# Substitutions in a minibinder against a Bacillus LXG domain-containing protein

The target is an LXG domain-containing protein from Bacillus, possibly just one domain of it.

Target sequence: MKILDAPSLLSAVEQRSKVYQELRDEMQHVKKSIKKSVSGLGNEFTGKGADNIKAFYEDLALFTQTLILTLSICKKSVFRWGKKESLMMNR

Starting binder sequence: MERFMRRLLPKLKSLPAGIGNAVAANKKALREARKIESETDDPIEKILVRSFISRVENFLSNN

Computed backbone of the complex, before any changes:
């Protein structure tokens, strides 16, 4: 997209920020589902193989939390950059 | 970043039915993640996918 004016830039920035917000919401659901699956494992799911699976899914939930934070940073950065650029264009 | 987050990760949120099913699902996920890594032009997605690949490879090497 070629950005020629402040309203067009703000619209593109808002659309990209909305994509980051949607991805963040999806990752929240993934994290919750992983945690629910792990908590639903009973005490009868035991042994070294079971422990490895539990540890892996717990790590995957932590990794998903990292993605959520990354997307939050990306969303804030896009808004700050777009607001700065649109103000420069108006001035 | 959409391929990794919207298409790959949600497939792994299900409770494993057993060790064999968890291994099979993660082997499939590893193949798809390696394809995304090779095809993506997004440096953020590439870093995140590489981190995911490393975690899955470690899990598979232990099982």
């Amino acid at each position: 997209m070629k950005i020629l004016d402040a309203p067009s830039l703000l619209s593109a920035v808002e659309q990209r920020s909305k994509v980051y917000q949607e991805l963040r919401d999806e990752m929240q659901h993934v994290k919750k589902s992983i945690k629910k699956s792990v908590s639903g494992l009973g005490n009868e799911f035991t042994g070294k193989g079971a422990d490895n699976i539990k540890a892996f899914y717990e790590d995957l939930a932590l990794f998903t939390q990292t993605l959520i934070l990354t997307l939050s940073i990306c969303k804030k950065s896009v808004f700050r950059w777009g607001k700065k650029e649109s103000l420069m264009m108006n001035r | 970043m959409e391929r990794f987050m919207r298409r790959l990760l949600p497939k792994l949120k299900s409770l494993p039915a057993g060790i064999g099913n968890a291994v099979a699902a993660n082997k499939k996920a590893l193949r798809e993640a390696r394809k995304i890594e090779s095809e993506t032009d997004d440096p953020i997605e590439k870093i995140l996918v590489r981190s995911f690949i490393s975690r899955v490879e470690n899990f598979l090497s232990n099982n």

Structures and binding changes alike are computed predictions, not laboratory measurements.

## Leu8Ile

Binder Leu8, in helix 1, has no steady contact with the target. Does isoleucine here undermine what the starting design does well?

No, predicted binding keeps pace. Ile8 makes no steady contact either, which probably explains the indifference. The starting sequence remains the working design.

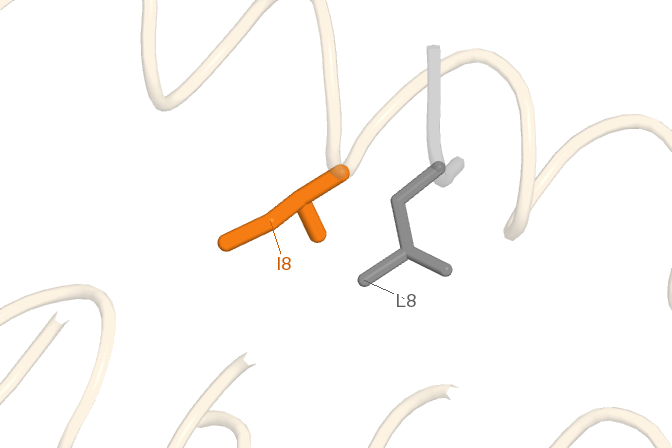
Leu8Ile is shown with the old side chain gray and the new one orange; target residues, blue in close-ups, are too distant to appear here. Here and below, any dashes link polar atoms that lie close in one sampled model; the text counts only contacts that most of the models share.

## Ile44Phe

Binder Ile44, in helix 3, only grazes target Thr70 and Cys74. Is phenylalanine a favorable substitution?

It is predicted to be neutral and is not kept. The ring rests on target Thr70, and binder Leu9 gains target Leu60, but these additions seem to count for little.

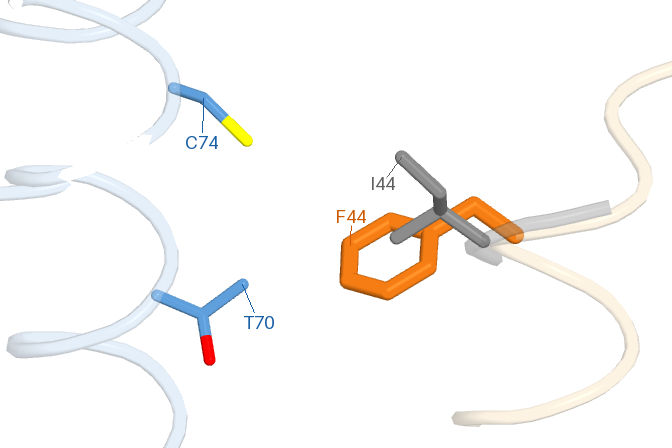
Ile44Phe is shown with target Thr70 and Cys74.

## Lys13Leu

In helix 1, binder Lys13 lies against target Ser33 and makes a backbone hydrogen bond to Ser37. Does the leucine mutant hold the target as well as before?

Yes, about as well in the prediction, so the working design stands. Leu13 touches target Val30 instead, while binder Leu12 loses target Leu60. The gain and losses may cancel.

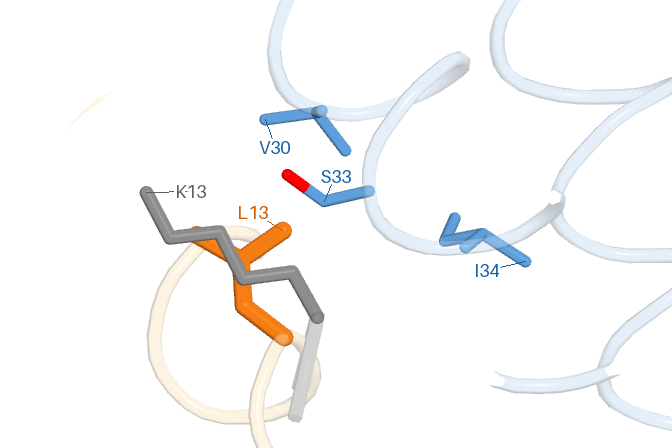
Lys13Leu is shown with target Val30, Ser33 and Ile34.

## Phe59Arg

Binder Phe59, in helix 3, sits against target Ile53 and Phe56. Does arginine undermine the working design?

No, modeled binding stays level, and the mutant is set aside. The binder shifts, with Arg59 touching target Ala55 and forming a salt bridge to Asp59, while helix 1 gains some contacts and loses others. The charge pair may offset the lost aromatic packing.

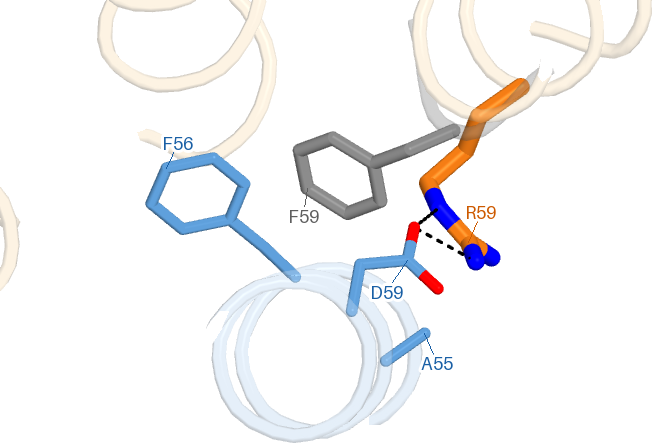
Phe59Arg is shown with target Ala55, Phe56 and Asp59, the old binder overlaid on the new pose.

## Met1Phe

Met1, in the binder's N-terminal loop, brushes target Tyr20 and Leu71. Is phenylalanine a favorable change?

No, it is predicted to be unfavorable, and Met1 stays. The mutant cannot be placed reliably on the target. A rigid ring may fit less easily than flexible methionine, though such light contacts hardly explain the loss.

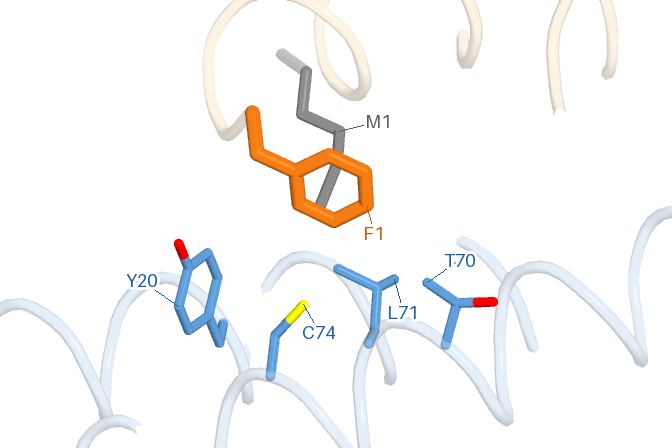
Met1Phe is shown with target Tyr20, Thr70, Leu71 and Cys74.

## Met1His + Ile19Ala + Asn26Asp

Binder Met1 grazes target Tyr20 and Leu71, loop residue Ile19 meets target Gly49 and Ile53, and Asn26 in helix 2 meets target Phe56. Does this mutant hold on as well as before?

No, it is expected to hold less well and is dropped. No dependable pose emerges. Shortening Ile19 or placing a charge beside target Phe56 could hurt, but neither effect is isolated.

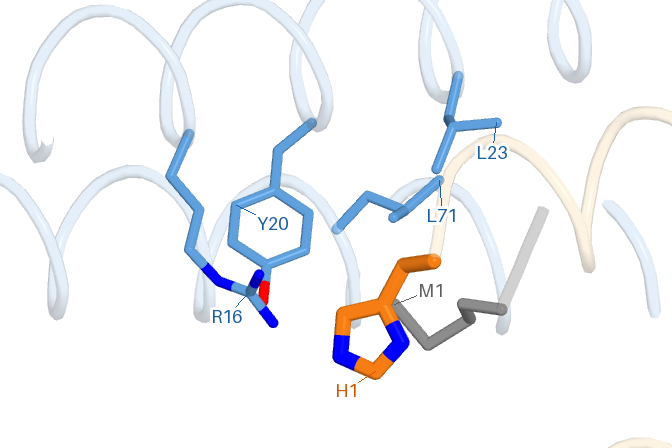
Met1His is shown with target Arg16, Tyr20, Leu23 and Leu71, the mutant overlaid on the earlier pose.

## Ser51Ile

Binder Ser51, in helix 3, touches target Phe63. Does isoleucine undermine the working design?

Yes, it weakens predicted binding, so serine stays. Ile51 still touches target Phe63, and the contacts reveal no cause. One possibility is that a branched, bulkier side chain fits poorly here, however well its hydrophobicity suits an aromatic neighbor.

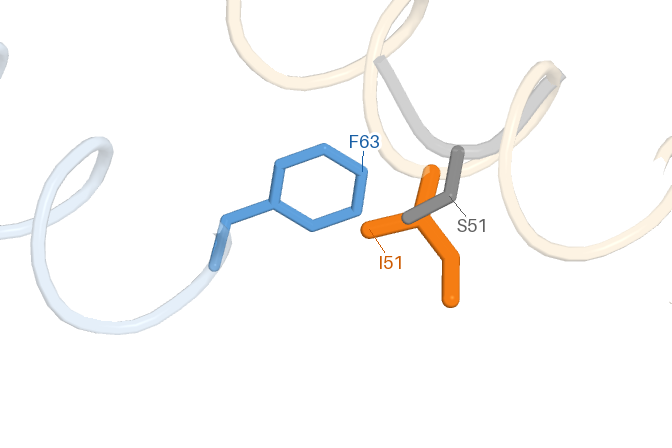
Ser51Ile is shown with target Phe63.

## Asn63Ser

Asn63, the binder's C-terminal residue, lightly touches target Gly49 and Asn52. Is serine favorable for binding?

Yes, the predicted gain is large, and this mutant becomes the working design. Ser63 only brushes target Asn52, but binder Phe59 now rests against that residue. A smaller terminal side chain may let the end of helix 3 settle, although the contact change is modest for such a gain.

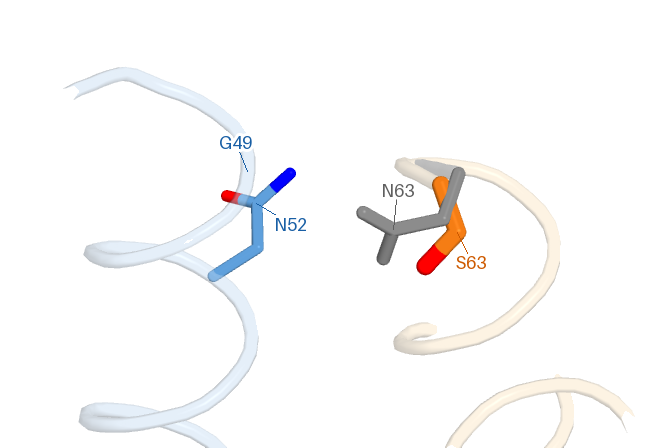
Asn63Ser is shown with target Gly49 and Asn52.

## Ala22Pro

Binder Ala22, in helix 2, contacts target Ile53. Does the proline mutant hold the target as well as before?

Yes, and it is predicted to hold better, so Pro22 joins the working design. It keeps the contact with target Ile53, while binder Asn62 loses its backbone hydrogen bond to target Asn52. Proline restricts the backbone and may steady the start of helix 2; the contacts alone do not explain the improvement.

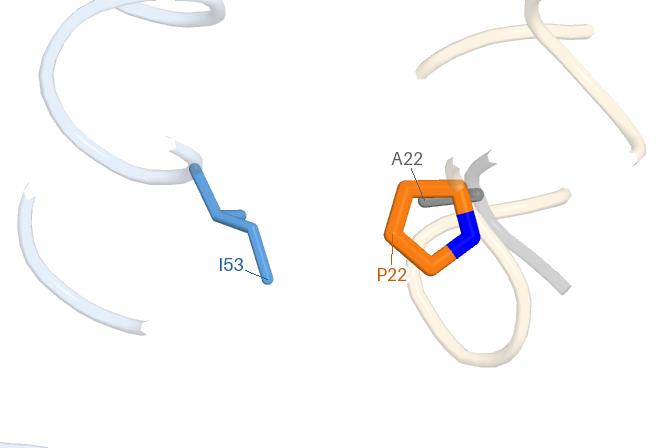
Ala22Pro is shown with target Ile53.

## Glu2Asp + Leu48Asn + Phe52Ile

Binder Glu2, in helix 1, lies against target Val19 and Leu23. In helix 3, Leu48 meets target Leu67, and Phe52 meets target Leu60 and Phe63. Do these substitutions undermine the working design?

Yes, predicted binding falls sharply, and they are discarded. The mutant has no reliable placement. Polar Asn48 and smaller Ile52 plausibly cover this hydrophobic surface poorly, but the blame cannot be apportioned.

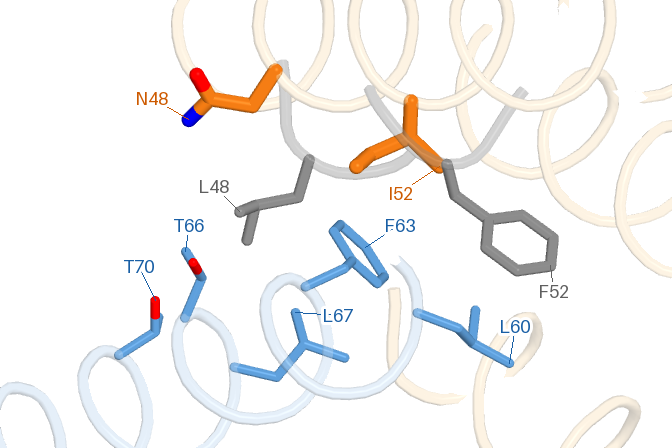
Phe52Ile and Leu48Asn are overlaid on the earlier pose, with target Leu60, Phe63 and Leu67.

## Glu2Ala + Leu15Val + Leu48Gly

Binder Glu2 touches target Val19 and Leu23, and Leu48 touches target Leu67. Leu15, in helix 1, now meets target Phe56 and Leu60, with a backbone hydrogen bond to Tyr57. Is this combination favorable?

No, it is computed to be highly unfavorable and is not kept. No trustworthy pose results. All three side chains shrink, and glycine tends to destabilize helices, so both packing and folding may suffer.

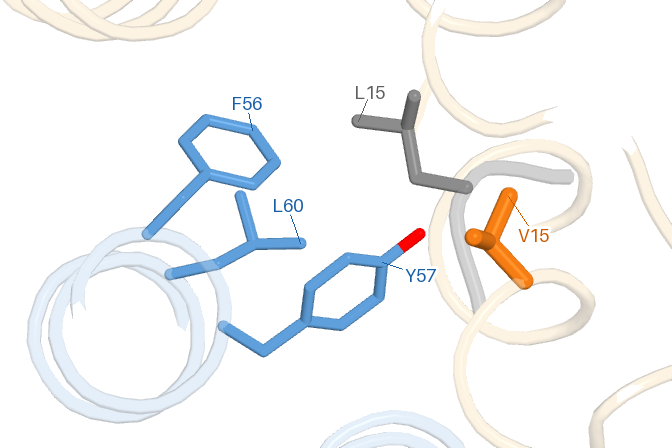
Leu15Val is overlaid on the earlier pose, with target Phe56, Tyr57 and Leu60.

## Glu2Tyr + Leu48Met + Ser51Phe

Binder Glu2 rests on target Val19 and Leu23, Leu48 on target Leu67, and Ser51 on target Phe63. Does this mutant hold on as well as before?

No, its predicted hold is far weaker, and it is dropped. Its position on the target is uncertain. Crowding at binder position 51 would agree with Ser51Ile, though either accompanying substitution could contribute.

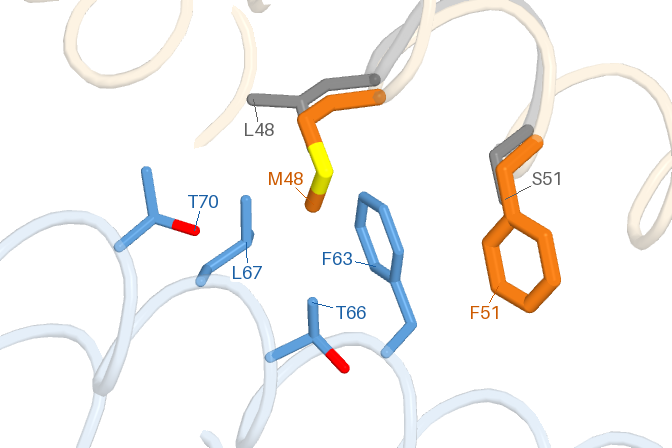
Leu48Met and Ser51Phe are shown with target Phe63, Thr66, Leu67 and Thr70.

## Met1Asn + Pro16Thr + Ser51Tyr

Binder Met1 now contacts target Thr70 and Cys74, and Ser51 contacts target Phe63. Pro16, in helix 1, meets target Ile34 and Tyr57, with a backbone hydrogen bond to Ser37. Do the substitutions undermine this arrangement?

Yes, severely in the prediction, so the working design stands. Asn1 retains only target Cys74, and Thr16 meets target Ser33 and Ile34. Target Phe63 touches binder Tyr51 and Leu48 but loses binder Arg55. Bulk at position 51 is again a suspect, without being isolated.

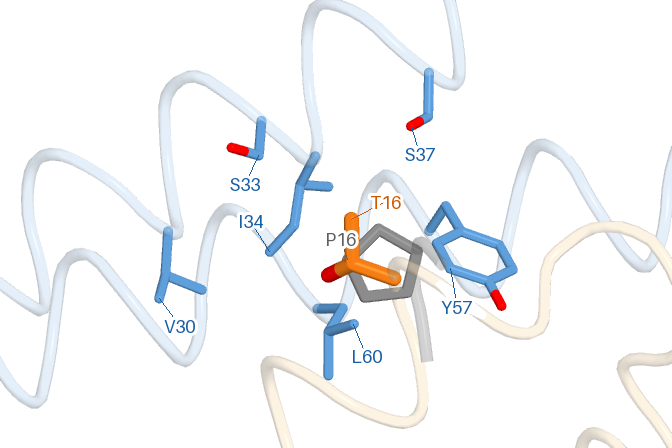
Pro16Thr is shown with target Ser33, Ile34, Ser37 and Tyr57.

## Met5Gly + Pro16Thr + Ile19Leu

Binder Met5, in helix 1, nestles among target Leu23, Leu67, Thr70 and Leu71. Pro16 engages target Ile34, Ser37 and Tyr57, while Ile19 now meets target Ser37, Leu41 and Tyr57. Are these substitutions favorable?

No, predicted binding is much worse, and none is kept. Gly5 merely grazes target Leu23 and Met27, Thr16 meets target Ser33 and Ile34, and Leu19 retains only target Tyr57. Binder Glu2 also loses target Leu23. Removing methionine from its hydrophobic cluster is a likely contributor, though untested alone.

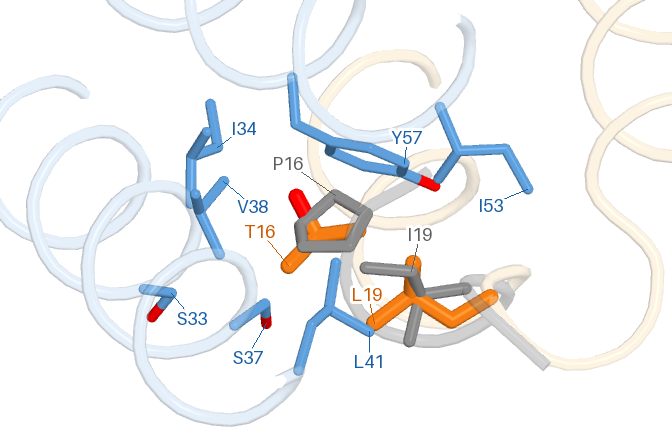
Pro16Thr and Ile19Leu are shown with target Ser33, Ile34, Ser37, Leu41 and Tyr57.

## Leu48Arg

Binder Leu48 lies against target Leu67. Does the arginine mutant hold the target as well as before?

No, it is modeled to hold far less well, and leucine stays. Arg48 still touches target Leu67 and hydrogen-bonds to Thr70, while binder Glu2 gains a salt bridge to target Arg16. However, binder Leu8, Pro16 and Ser51 lose target Leu67, Tyr57 and Phe63, respectively. New polar bonds apparently cannot repay lost packing and a charge against a hydrophobic surface.

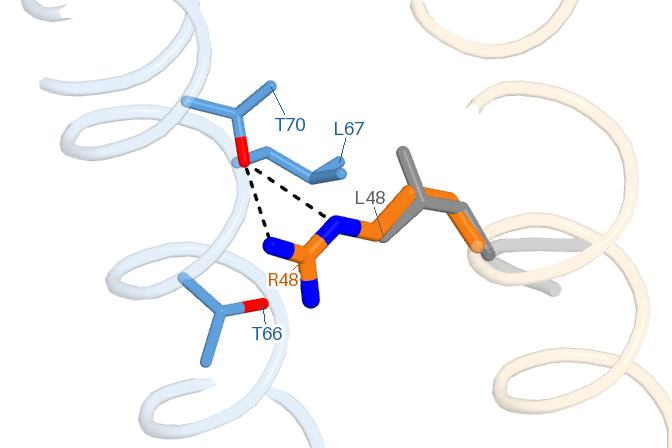
Leu48Arg is shown with target Thr66, Leu67 and Thr70.

## Ala24Pro + Leu48Phe + Ser63Asn

Binder Ala24, in helix 2, has no steady target contact. Leu48 touches target Leu67, and Ser63 now hydrogen-bonds to target Asn52. Does this combination undermine the working design?

Yes, predicted binding declines, and the mutant is discarded. Pro24 stays off the interface, Phe48 reaches target Leu67 and Thr70, and Asn63 only brushes target Asn52. Binder Leu8, Arg55 and Phe59 lose packing against target Leu67, Asp59 and Asn52, respectively. Reversing Asn63Ser probably costs something, and proline farther into helix 2 may distort it.

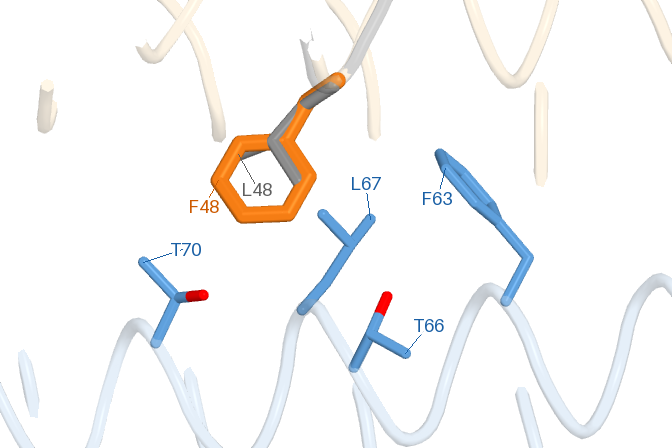
Leu48Phe is shown with target Phe63, Thr66, Leu67 and Thr70.

## Glu2Pro + Pro16Leu + Ile44Phe

Binder Glu2 touches target Val19 and Leu23, Pro16 engages target Ile34, Ser37 and Tyr57, and Ile44 now lacks a steady contact. Is this set favorable?

Yes, predicted binding improves, and all three enter the working design. Pro2 meets target Arg16, Val19 and Tyr20, Leu16 meets target Ser33 and Ile34, and Phe44 meets target Thr70. Binder Arg6 gains a salt bridge to target Glu26, while binder Ile19, Ser51 and Arg55 lose some packing.

Proline may suit the start of helix 1, and leucine the hydrophobic target Ile34. Ile44Phe alone was neutral in an earlier design, which hints at the other two without singling either out.

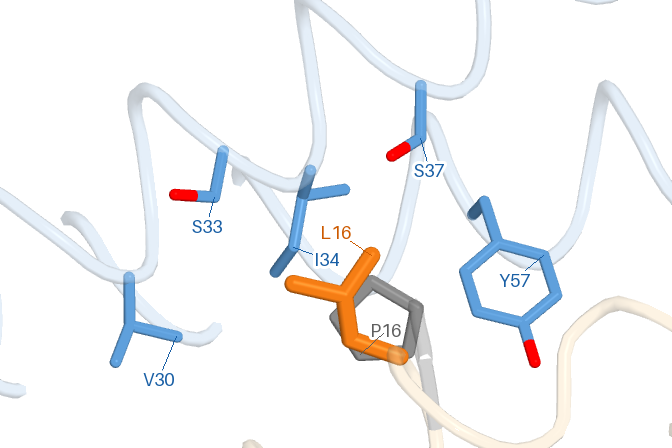
Pro16Leu is shown with target Val30, Ser33, Ile34, Ser37 and Tyr57.

## Arg6Lys

Binder Arg6, in helix 1, forms salt bridges with target Glu22 and Glu26 and rests on Leu23. Does the lysine mutant hold on as well as before?

Yes, about as well by prediction, and Arg6 is retained. Lys6 keeps target Leu23 but neither salt bridge, suggesting that those particular pairings add little.

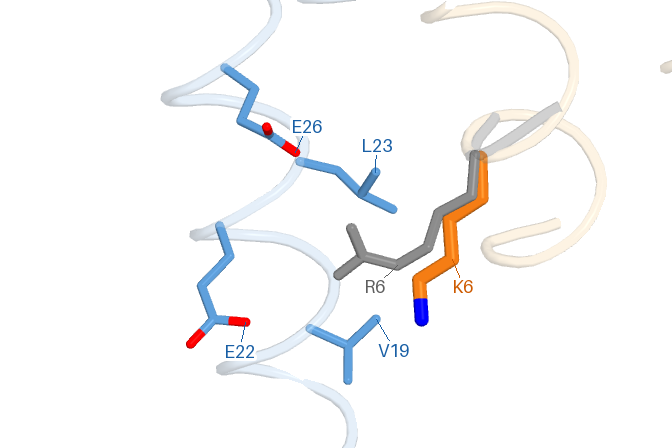
Arg6Lys is shown with target Val19, Glu22, Leu23 and Glu26.

## What this target wants from a binder

The best design carries Glu2Pro + Pro16Leu + Ala22Pro + Ile44Phe + Asn63Ser. It is predicted to bind far better than the start, with a confidently modeled interface.

Final sequence: MPRFMRRLLPKLKSLLAGIGNPVAANKKALREARKIESETDDPFEKILVRSFISRVENFLSNS

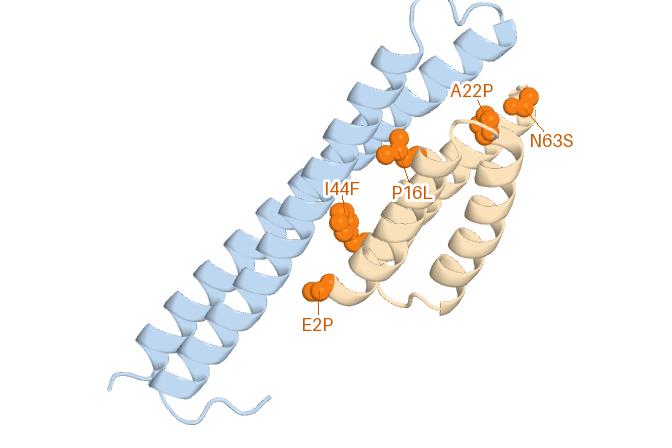
The final complex shows the target in pale blue and the binder in pale orange, with side chains that differ from the start as orange spheres.

The predictions favor broad hydrophobic coverage of the target's helices. Along binder helix 1, Met5, Leu8, Leu9, Leu12, Leu15 and Leu16 cover a surface that includes target Leu23, Met27, Ile34, Phe56, Leu60, Phe63 and Leu67. Binder Ile19 meets target Leu41 and Tyr57. From helix 3, Leu48 covers target Leu67, Phe52 covers target Leu60 and Phe63, and Phe59 covers target Asn52, Ile53 and Phe56, although arginine at binder position 59 is tolerated in the starting design.

Positive side chains complement the acidic residues nearby: binder Arg6 pairs with target Glu22 and Glu26, Lys13 with target Glu26, and Arg55 with target Asp59. Lysine serves about equally at position 6. The clearest individual gains come from serine at binder position 63 and proline at 22, while Pro2, Leu16 and Phe44 are supported as a group.

The predictions disfavor phenylalanine at binder position 1, bulk at 51 and arginine at 48. Every mutant that replaces Leu48 fares worse, as do those shrinking Met5, Leu15 or Phe52, though only Leu48Arg among these is tested alone. Keeping those hydrophobic side chains is the best-supported choice.